# Mutational analysis of a nanobody against a cold-shock domain

The target is a CSD (cold-shock domain) protein, possibly represented here by one domain of a longer chain. The binder is a nanobody of 126 residues.

Target sequence: MTTGTVKKLVSDRGFGFITADDGKDYFFHRDGLDRSLDFDRLSGGEKVTFEVESSPRGPRAAKVSAA

Starting nanobody: EVQLLESGGGLVQAGDSLRLSCAASGRTFSAYAMGWFRQAPGKEREFVAAISLSDGSTYYADSVKGRFTISRDNAKNTVYLQMNSLKPEDTAIYYCAAIPTDDPDFFRESSAYLYWGQGTQVTVSS

Co-folded model of the target and the binder:
Amino acid sequence: MTTGTVKKLVSDRGFGFITADDGKDYFFHRDGLDRSLDFDRLSGGEKVTFEVESSPRGPRAAKVSAA
Amino acid sequence: EVQLLESGGGLVQAGDSLRLSCAASGRTFSAYAMGWFRQAPGKEREFVAAISLSDGSTYYADSVKGRFTISRDNAKNTVYLQMNSLKPEDTAIYYCAAIPTDDPDFFRESSAYLYWGQGTQVTVSS
């Protein structure tokens, strides 16, 4: 369980980035949001919790929920 | 956060070579794939080259393939762009950029990159 803040959104492509509290940056896709969050309502600056998921394309944020 | 600083630009003749450097500071450099983009006056910023964070795979725009080579030195936190056989069409401000994913579908998209340098001017006279 990792805590961070939504840093940047590329809304027309359905993805964004979270900066974790330790300063590390993570990619997330809209499909990685928990149902408690609506990608179309994100604007940057939201506090979130998430899991770091390994993938062939590098780590990403998954199960992203409001903190 | 990562701070990026490009250097090595200048004025050269068609057919010459230049090597651009991009020094990174702040966060761990090896956590990012790196890209070079360029922007000529009155045009959109366009993809030039990218290098993977994990295995060093390289990607190039068709217009530079065979002439430009991207490389990285993680010990020096630096990415390089070797530009050979320069043409007047290569004239632009060249930008270094960082993205925290290794998915090559995003390497060509300037909007996906999180950190950007200030740019270095390359001018190729005919």

The site lies mostly on the target's β-strands, which present the aromatic rings of Phe15, Phe17 and Phe27 alongside the charged Lys7, Lys8 and Asp25. Arg13, in a helical segment, and Arg57, in a loop, also belong to it. The starting nanobody meets this surface chiefly through CDR3, with further contacts from CDR1.

All structures and outcomes here are computer predictions, not measurements. Numbering is sequential along each chain and follows no antibody scheme. Each mutant is built from and compared with the current lead, the best design up to that point.

## L114D

Replacing CDR3 Leu114 with aspartate is expected to hurt binding severely. The leucine rests against the target's Lys7, Lys8, Phe17 and Asp25, whereas the mutant has no reliably predicted bound arrangement. Although nearby lysines might seem to invite an acid, their hydrocarbon stems and the phenyl ring probably call for a sizeable nonpolar partner.

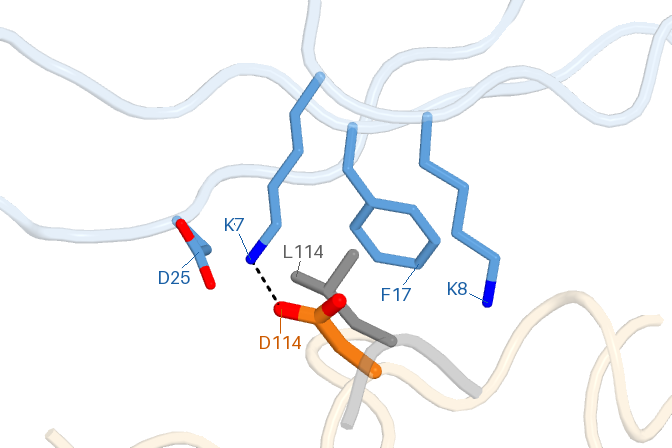
L114D, with the old side chain in gray, the new one in orange, and target Lys7, Lys8, Phe17 and Asp25 in blue. The close-ups each come from a single predicted structure, whose polar contacts are dashed; some don't hold up in repeat predictions, and the text doesn't count them.

## Y115Q

The modelled interaction gets weaker when CDR3 Tyr115 becomes glutamine. Tyrosine lies against target Lys7 and Asp25 and hydrogen-bonds to the latter, while glutamine only grazes Lys7. Glutamine can also donate hydrogen bonds, but it appears to lack the reach and flat surface of the phenol ring.

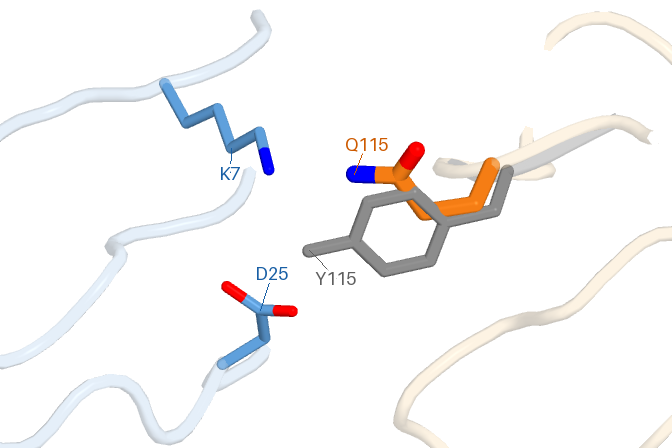
Y115Q beside target Lys7 and Asp25.

## P100M

Methionine in place of CDR3 Pro100 is expected to hurt. The proline sits against target Phe17 and Asp25, and without it the nanobody cannot be placed with confidence. Proline is compact and restricts the backbone, so a long, flexible replacement may disturb both the local fit and the shape of the loop.

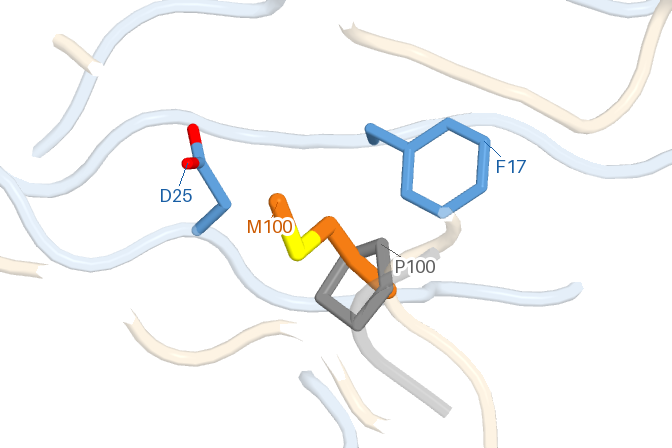
P100M with target Phe17 and Asp25.

## I99V

Shortening CDR3 Ile99 to valine leaves the modelled interaction essentially unchanged. Either residue touches target Phe17, suggesting that isoleucine's extra carbon is dispensable. Elsewhere, binder Glu109 loses its packing against target Arg13 at no evident net cost. With nothing gained, the current lead keeps isoleucine.

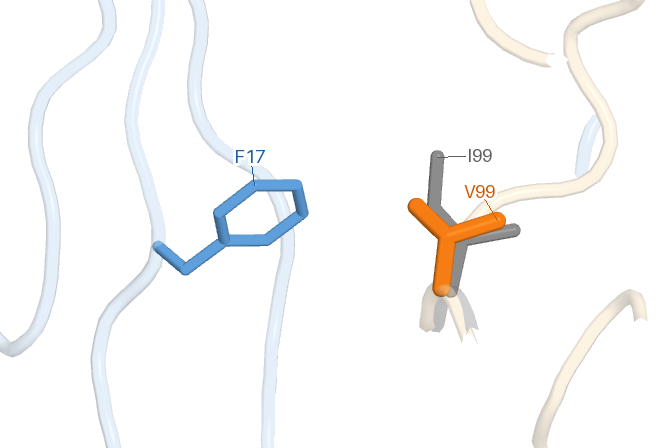
I99V next to target Phe17.

## L114A

With alanine at binder position 114, the modelled interaction gets much weaker. Leucine's contacts with target Lys7, Lys8, Phe17 and Asp25 give way to a complex too uncertain to interpret. Because alanine adds no charge yet also fares very poorly, loss of hydrophobic bulk is the simplest explanation for both this mutant and L114D.

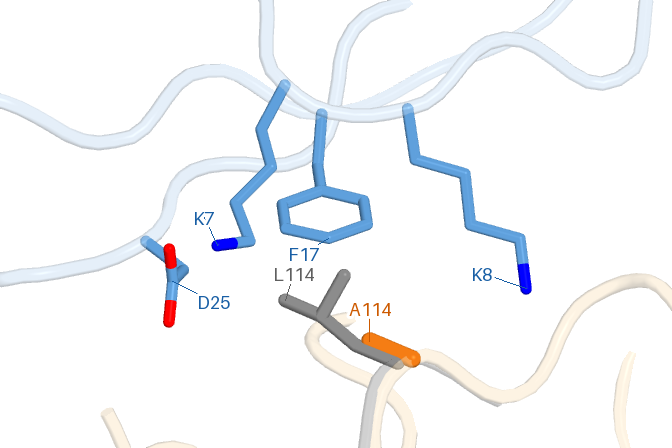
L114A among target Lys7, Lys8, Phe17 and Asp25.

## Y115A

Cutting binder Tyr115 back to alanine is expected to hurt. The mutation removes the ring that meets target Lys7 and Asp25, along with the hydroxyl, and no dependable binding geometry emerges. Taken with Y115Q, this suggests that neither a small side chain nor a flexible polar one can stand in for tyrosine.

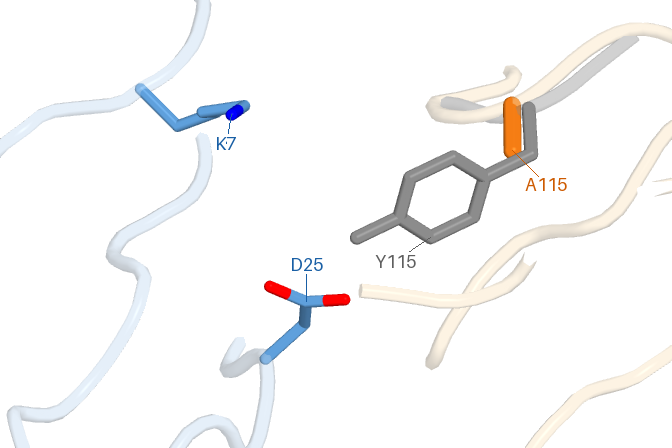
Y115A with target Lys7 and Asp25.

## E109M

Exchanging CDR3 Glu109 for methionine makes the modelled interaction far weaker. Glutamate lies along target Arg13 and forms a salt bridge with it, while the mutant's position on the target is uncertain. Methionine offers comparable length without the charge, which points to the ion pair as the important feature.

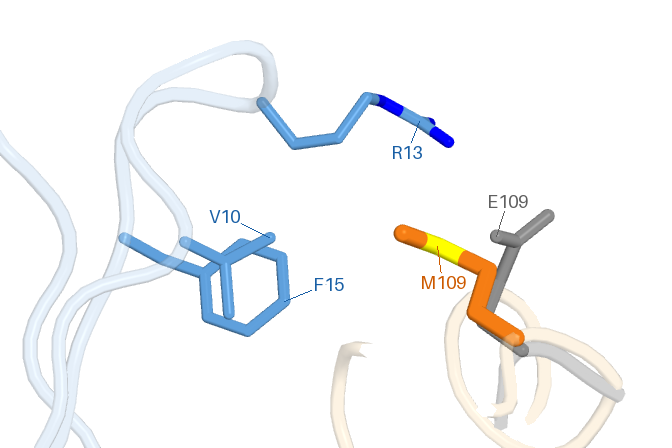
E109M near target Val10, Arg13 and Phe15.

## F106L

Leucine in place of CDR3 Phe106 is expected to help. Both side chains contact target Phe15 and Phe27, and in the mutant, binder Tyr32 also settles against target Asp25. The smaller, branched leucine may fit these rings more comfortably, although its unchanged partners leave the cause open. F106L is carried forward in the current lead.

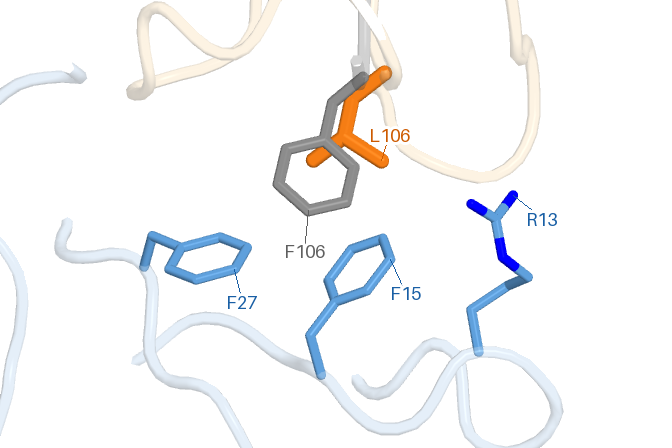
F106L with target Arg13, Phe15 and Phe27.

## A31R

The modelled interaction gets stronger when CDR1 Ala31 becomes arginine. Alanine has no consistent contact with the target, whereas arginine lies against target Lys24 and hydrogen-bonds to the backbone of Asp25. Its length and hydrogen-bond donors probably let it use surface that alanine cannot reach. The current lead is now F106L+A31R.

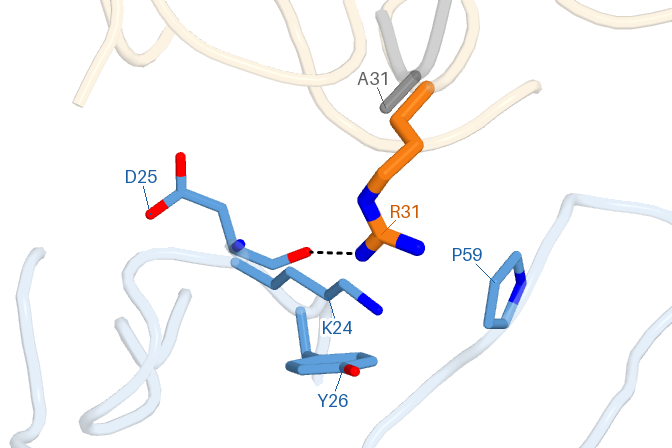
A31R with target Lys24, Asp25, Tyr26 and Pro59.

## S111A

Changing CDR3 Ser111 to alanine is expected to hurt. The hydrogen bond from this residue's backbone to target Lys8 survives, so the contacts do not account for the loss. The serine hydroxyl might help organize the loop itself, but that is conjecture.

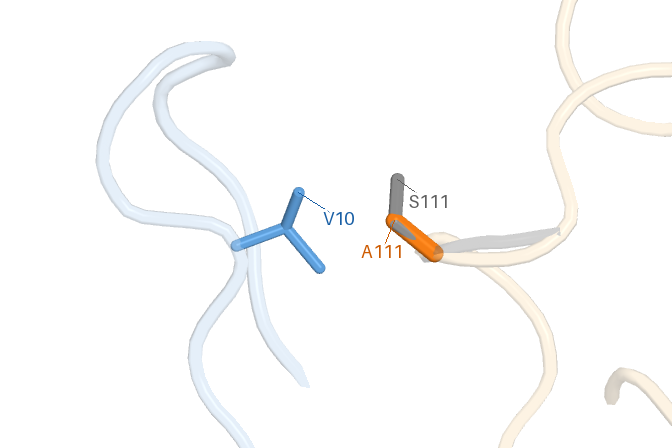
S111A beside target Val10.

## T101I

Isoleucine in place of CDR3 Thr101 is expected to make little difference. In the current lead, threonine touches target Phe27 and hydrogen-bonds to the backbone of Arg57. Isoleucine keeps the Phe27 contact and trades the hydrogen bond for packing against Arg57, apparently an even exchange. Threonine is retained.

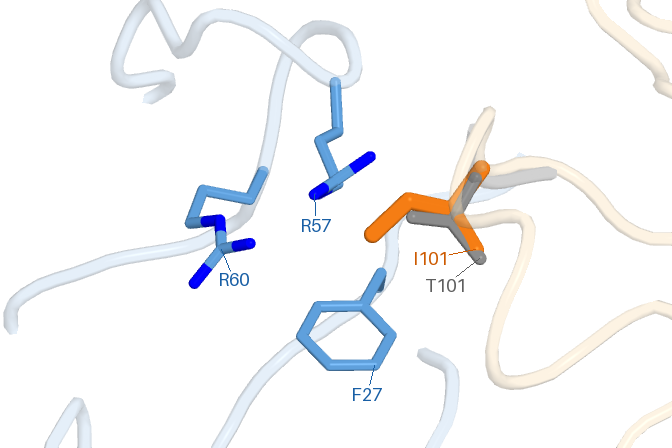
T101I with target Phe27, Arg57 and Arg60.

## S30Y

When CDR1 Ser30 becomes tyrosine, the modelled interaction gets stronger. Neither residue touches the target persistently, and binder Ala112 loses its contact with target Phe15, so the interface offers no direct explanation. An effect on the conformation of CDR1 is possible. The mutation is kept, making the current lead F106L+A31R+S30Y.

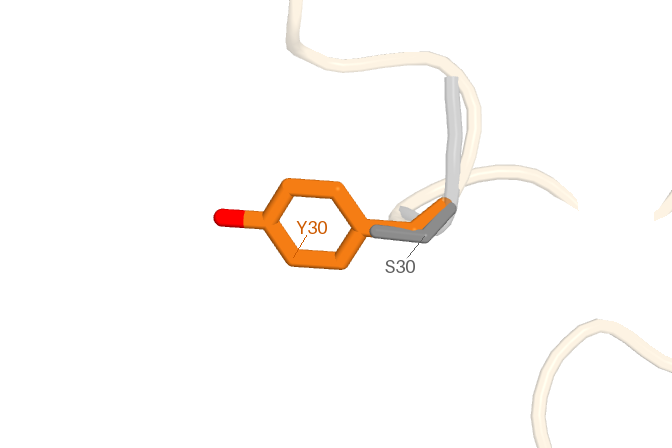
S30Y, with no target residue near enough to be drawn.

## P104L

Substituting leucine for CDR3 Pro104 is expected to hurt. Proline only brushes target Arg57, and leucine finds no lasting partner. With so little direct contact at stake, the cost more plausibly comes from releasing proline's constraint on the loop backbone.

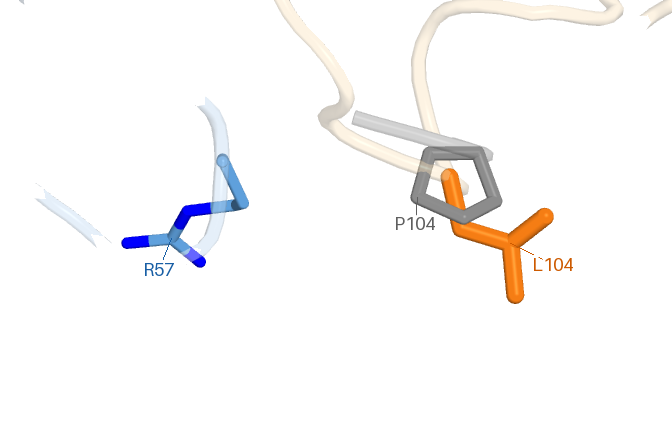
P104L near target Arg57.

## P100L

Leucine at binder position 100 makes the modelled interaction much weaker. It keeps proline's contacts with target Phe17 and Asp25 and extends to Tyr26 and Phe27. However, binder Arg31, Ile99 and Thr101 lose their packing against target Lys24, Phe17 and Phe27, respectively. Replacing the compact ring seems to gain local contact by unsettling the surrounding interface.

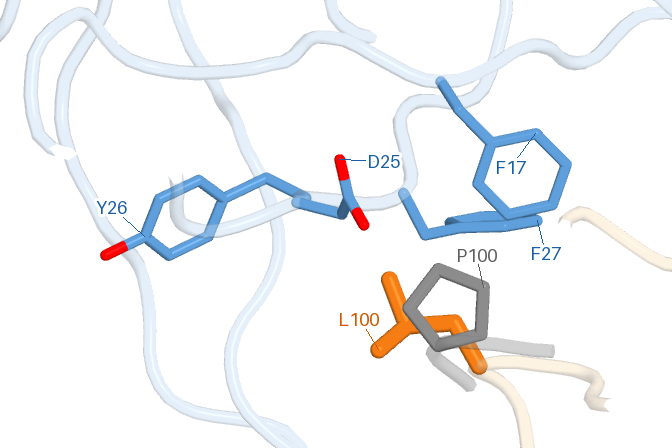
P100L with target Phe17, Asp25, Tyr26 and Phe27.

## R31A

Returning binder Arg31 to alanine is expected to hurt greatly. In the current lead, arginine rests on target Lys24 and Tyr26 and hydrogen-bonds to the Asp25 backbone. Alanine loses all of this, and renewed contact between binder Ala112 and target Phe15 does not compensate. The reversal indicates that arginine still matters with Tyr30 beside it.

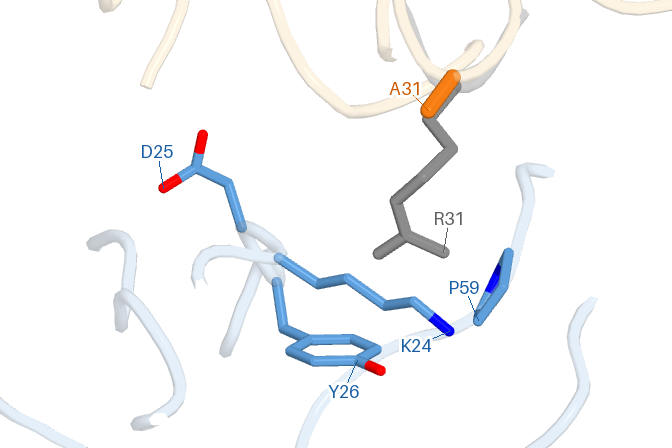
R31A with target Lys24, Asp25, Tyr26 and Pro59.

## P100V

The modelled interaction gets far weaker with valine in place of binder Pro100. Valine touches target Tyr26 as well as Phe17 and Asp25. Binder Leu106 recovers a contact with target Phe27 that had lapsed in the current lead, and binder Ser111 and Ala112 pick up target Val10 and Phe15, respectively.

Binder Ile99, however, comes away from target Phe17, as it does in P100L. Since methionine, leucine and valine are all hydrophobic and all unfavorable, the position probably depends on proline's particular shape and backbone geometry.

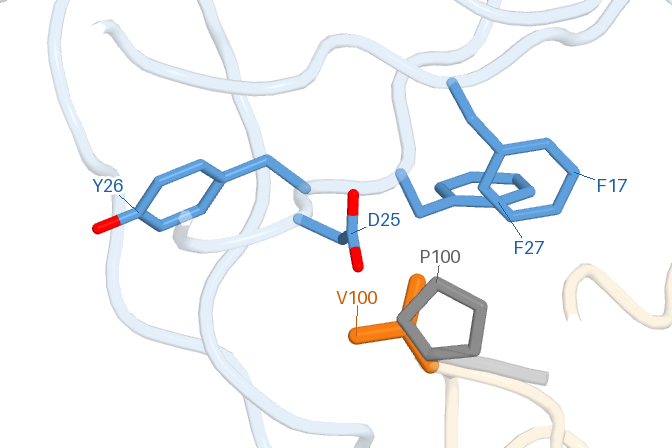
P100V with target Phe17, Asp25, Tyr26 and Phe27.

## Y113D

Converting CDR3 Tyr113 to aspartate is expected to hurt severely. Tyr113 engages target Lys8 through a backbone hydrogen bond, which aspartate could in principle preserve, yet the mutant yields no trustworthy complex. The ring may support the loop from within the nanobody, or the new charge may be poorly tolerated. The contacts cannot settle this.

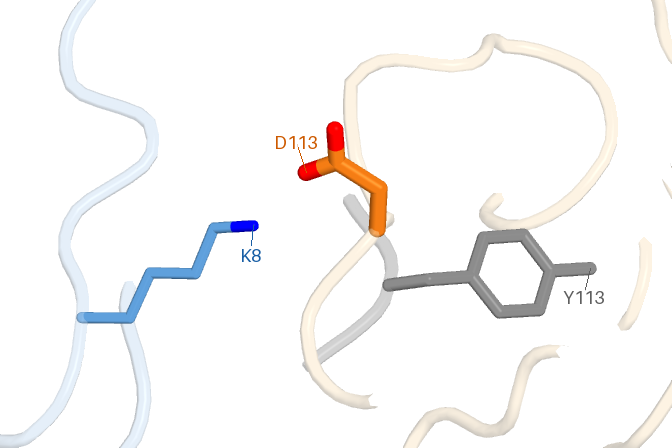
Y113D laid onto the earlier design's pose, with target Lys8.

## D102E

Lengthening CDR3 Asp102 to glutamate makes the modelled interaction much weaker. Both residues lie against target Arg57 and share a backbone-to-backbone hydrogen bond with it, so the large loss is not explained by the contacts. As the charge is also conserved, the shorter side chain may simply suit the local geometry better.

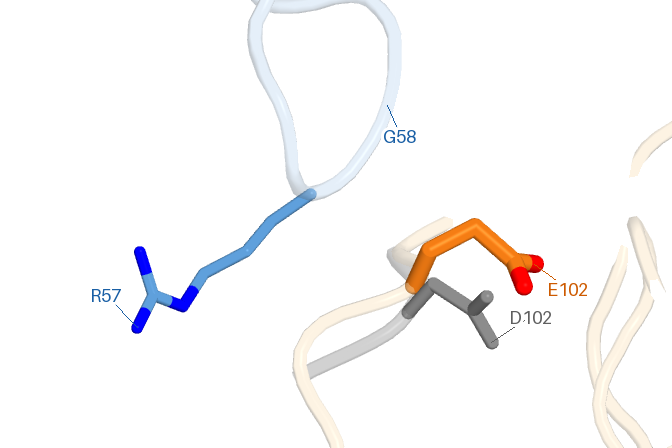
D102E beside target Arg57 and Gly58.

## S30Y+A31R+F106L

The best design overall is S30Y+A31R+F106L, whose modelled interaction is far stronger than that of the starting nanobody.

Final sequence: EVQLLESGGGLVQAGDSLRLSCAASGRTFYRYAMGWFRQAPGKEREFVAAISLSDGSTYYADSVKGRFTISRDNAKNTVYLQMNSLKPEDTAIYYCAAIPTDDPDLFRESSAYLYWGQGTQVTVSS

Its interface is predicted with confidence and remains centered on CDR3. In CDR1, Arg31 and Tyr32 engage the target strand around Asp25. The nanobody's framework residue Glu1 also forms a salt bridge with target Lys7 and backbone hydrogen bonds to Gly23 and Asp25, although no mutant tests its contribution.

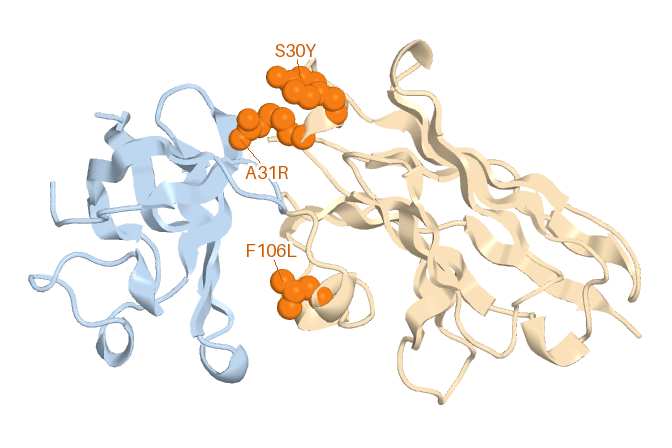
The final complex, with the target in pale blue, the binder in pale orange, and the side chains of S30Y+A31R+F106L as orange spheres.

## What the target asks of a binder

The predictions favor nonpolar side chains of well-matched shape over the target's aromatic face. Binder position 100 prefers proline against Phe17, position 114 prefers leucine among Phe17 and the lysines, and position 106 does better with leucine than with phenylalanine beside Phe15. There is more freedom at position 99, which accepts isoleucine or valine, and at 101, which accepts threonine or isoleucine.

Around this core, the predictions favor specific polar partners: binder Glu109 for target Arg13, binder Tyr115 for target Asp25, binder Asp102 for target Arg57, and binder Arg31 for the strand from Lys24 to Tyr26. They also prefer Tyr30, Pro104, Ser111 and Tyr113 in the binder, whose side chains make little or no contact with the target and may act through loop structure.

The changes to avoid, on these predictions, are replacing either CDR3 proline, shrinking the side chains at 31, 113, 114 or 115, removing the charge at 109 or the hydroxyl at 111, and lengthening the acid at 102. Added contacts alone are a poor guide to predicted binding: they appear to help when they extend the interface and leave the existing fit of CDR3 intact.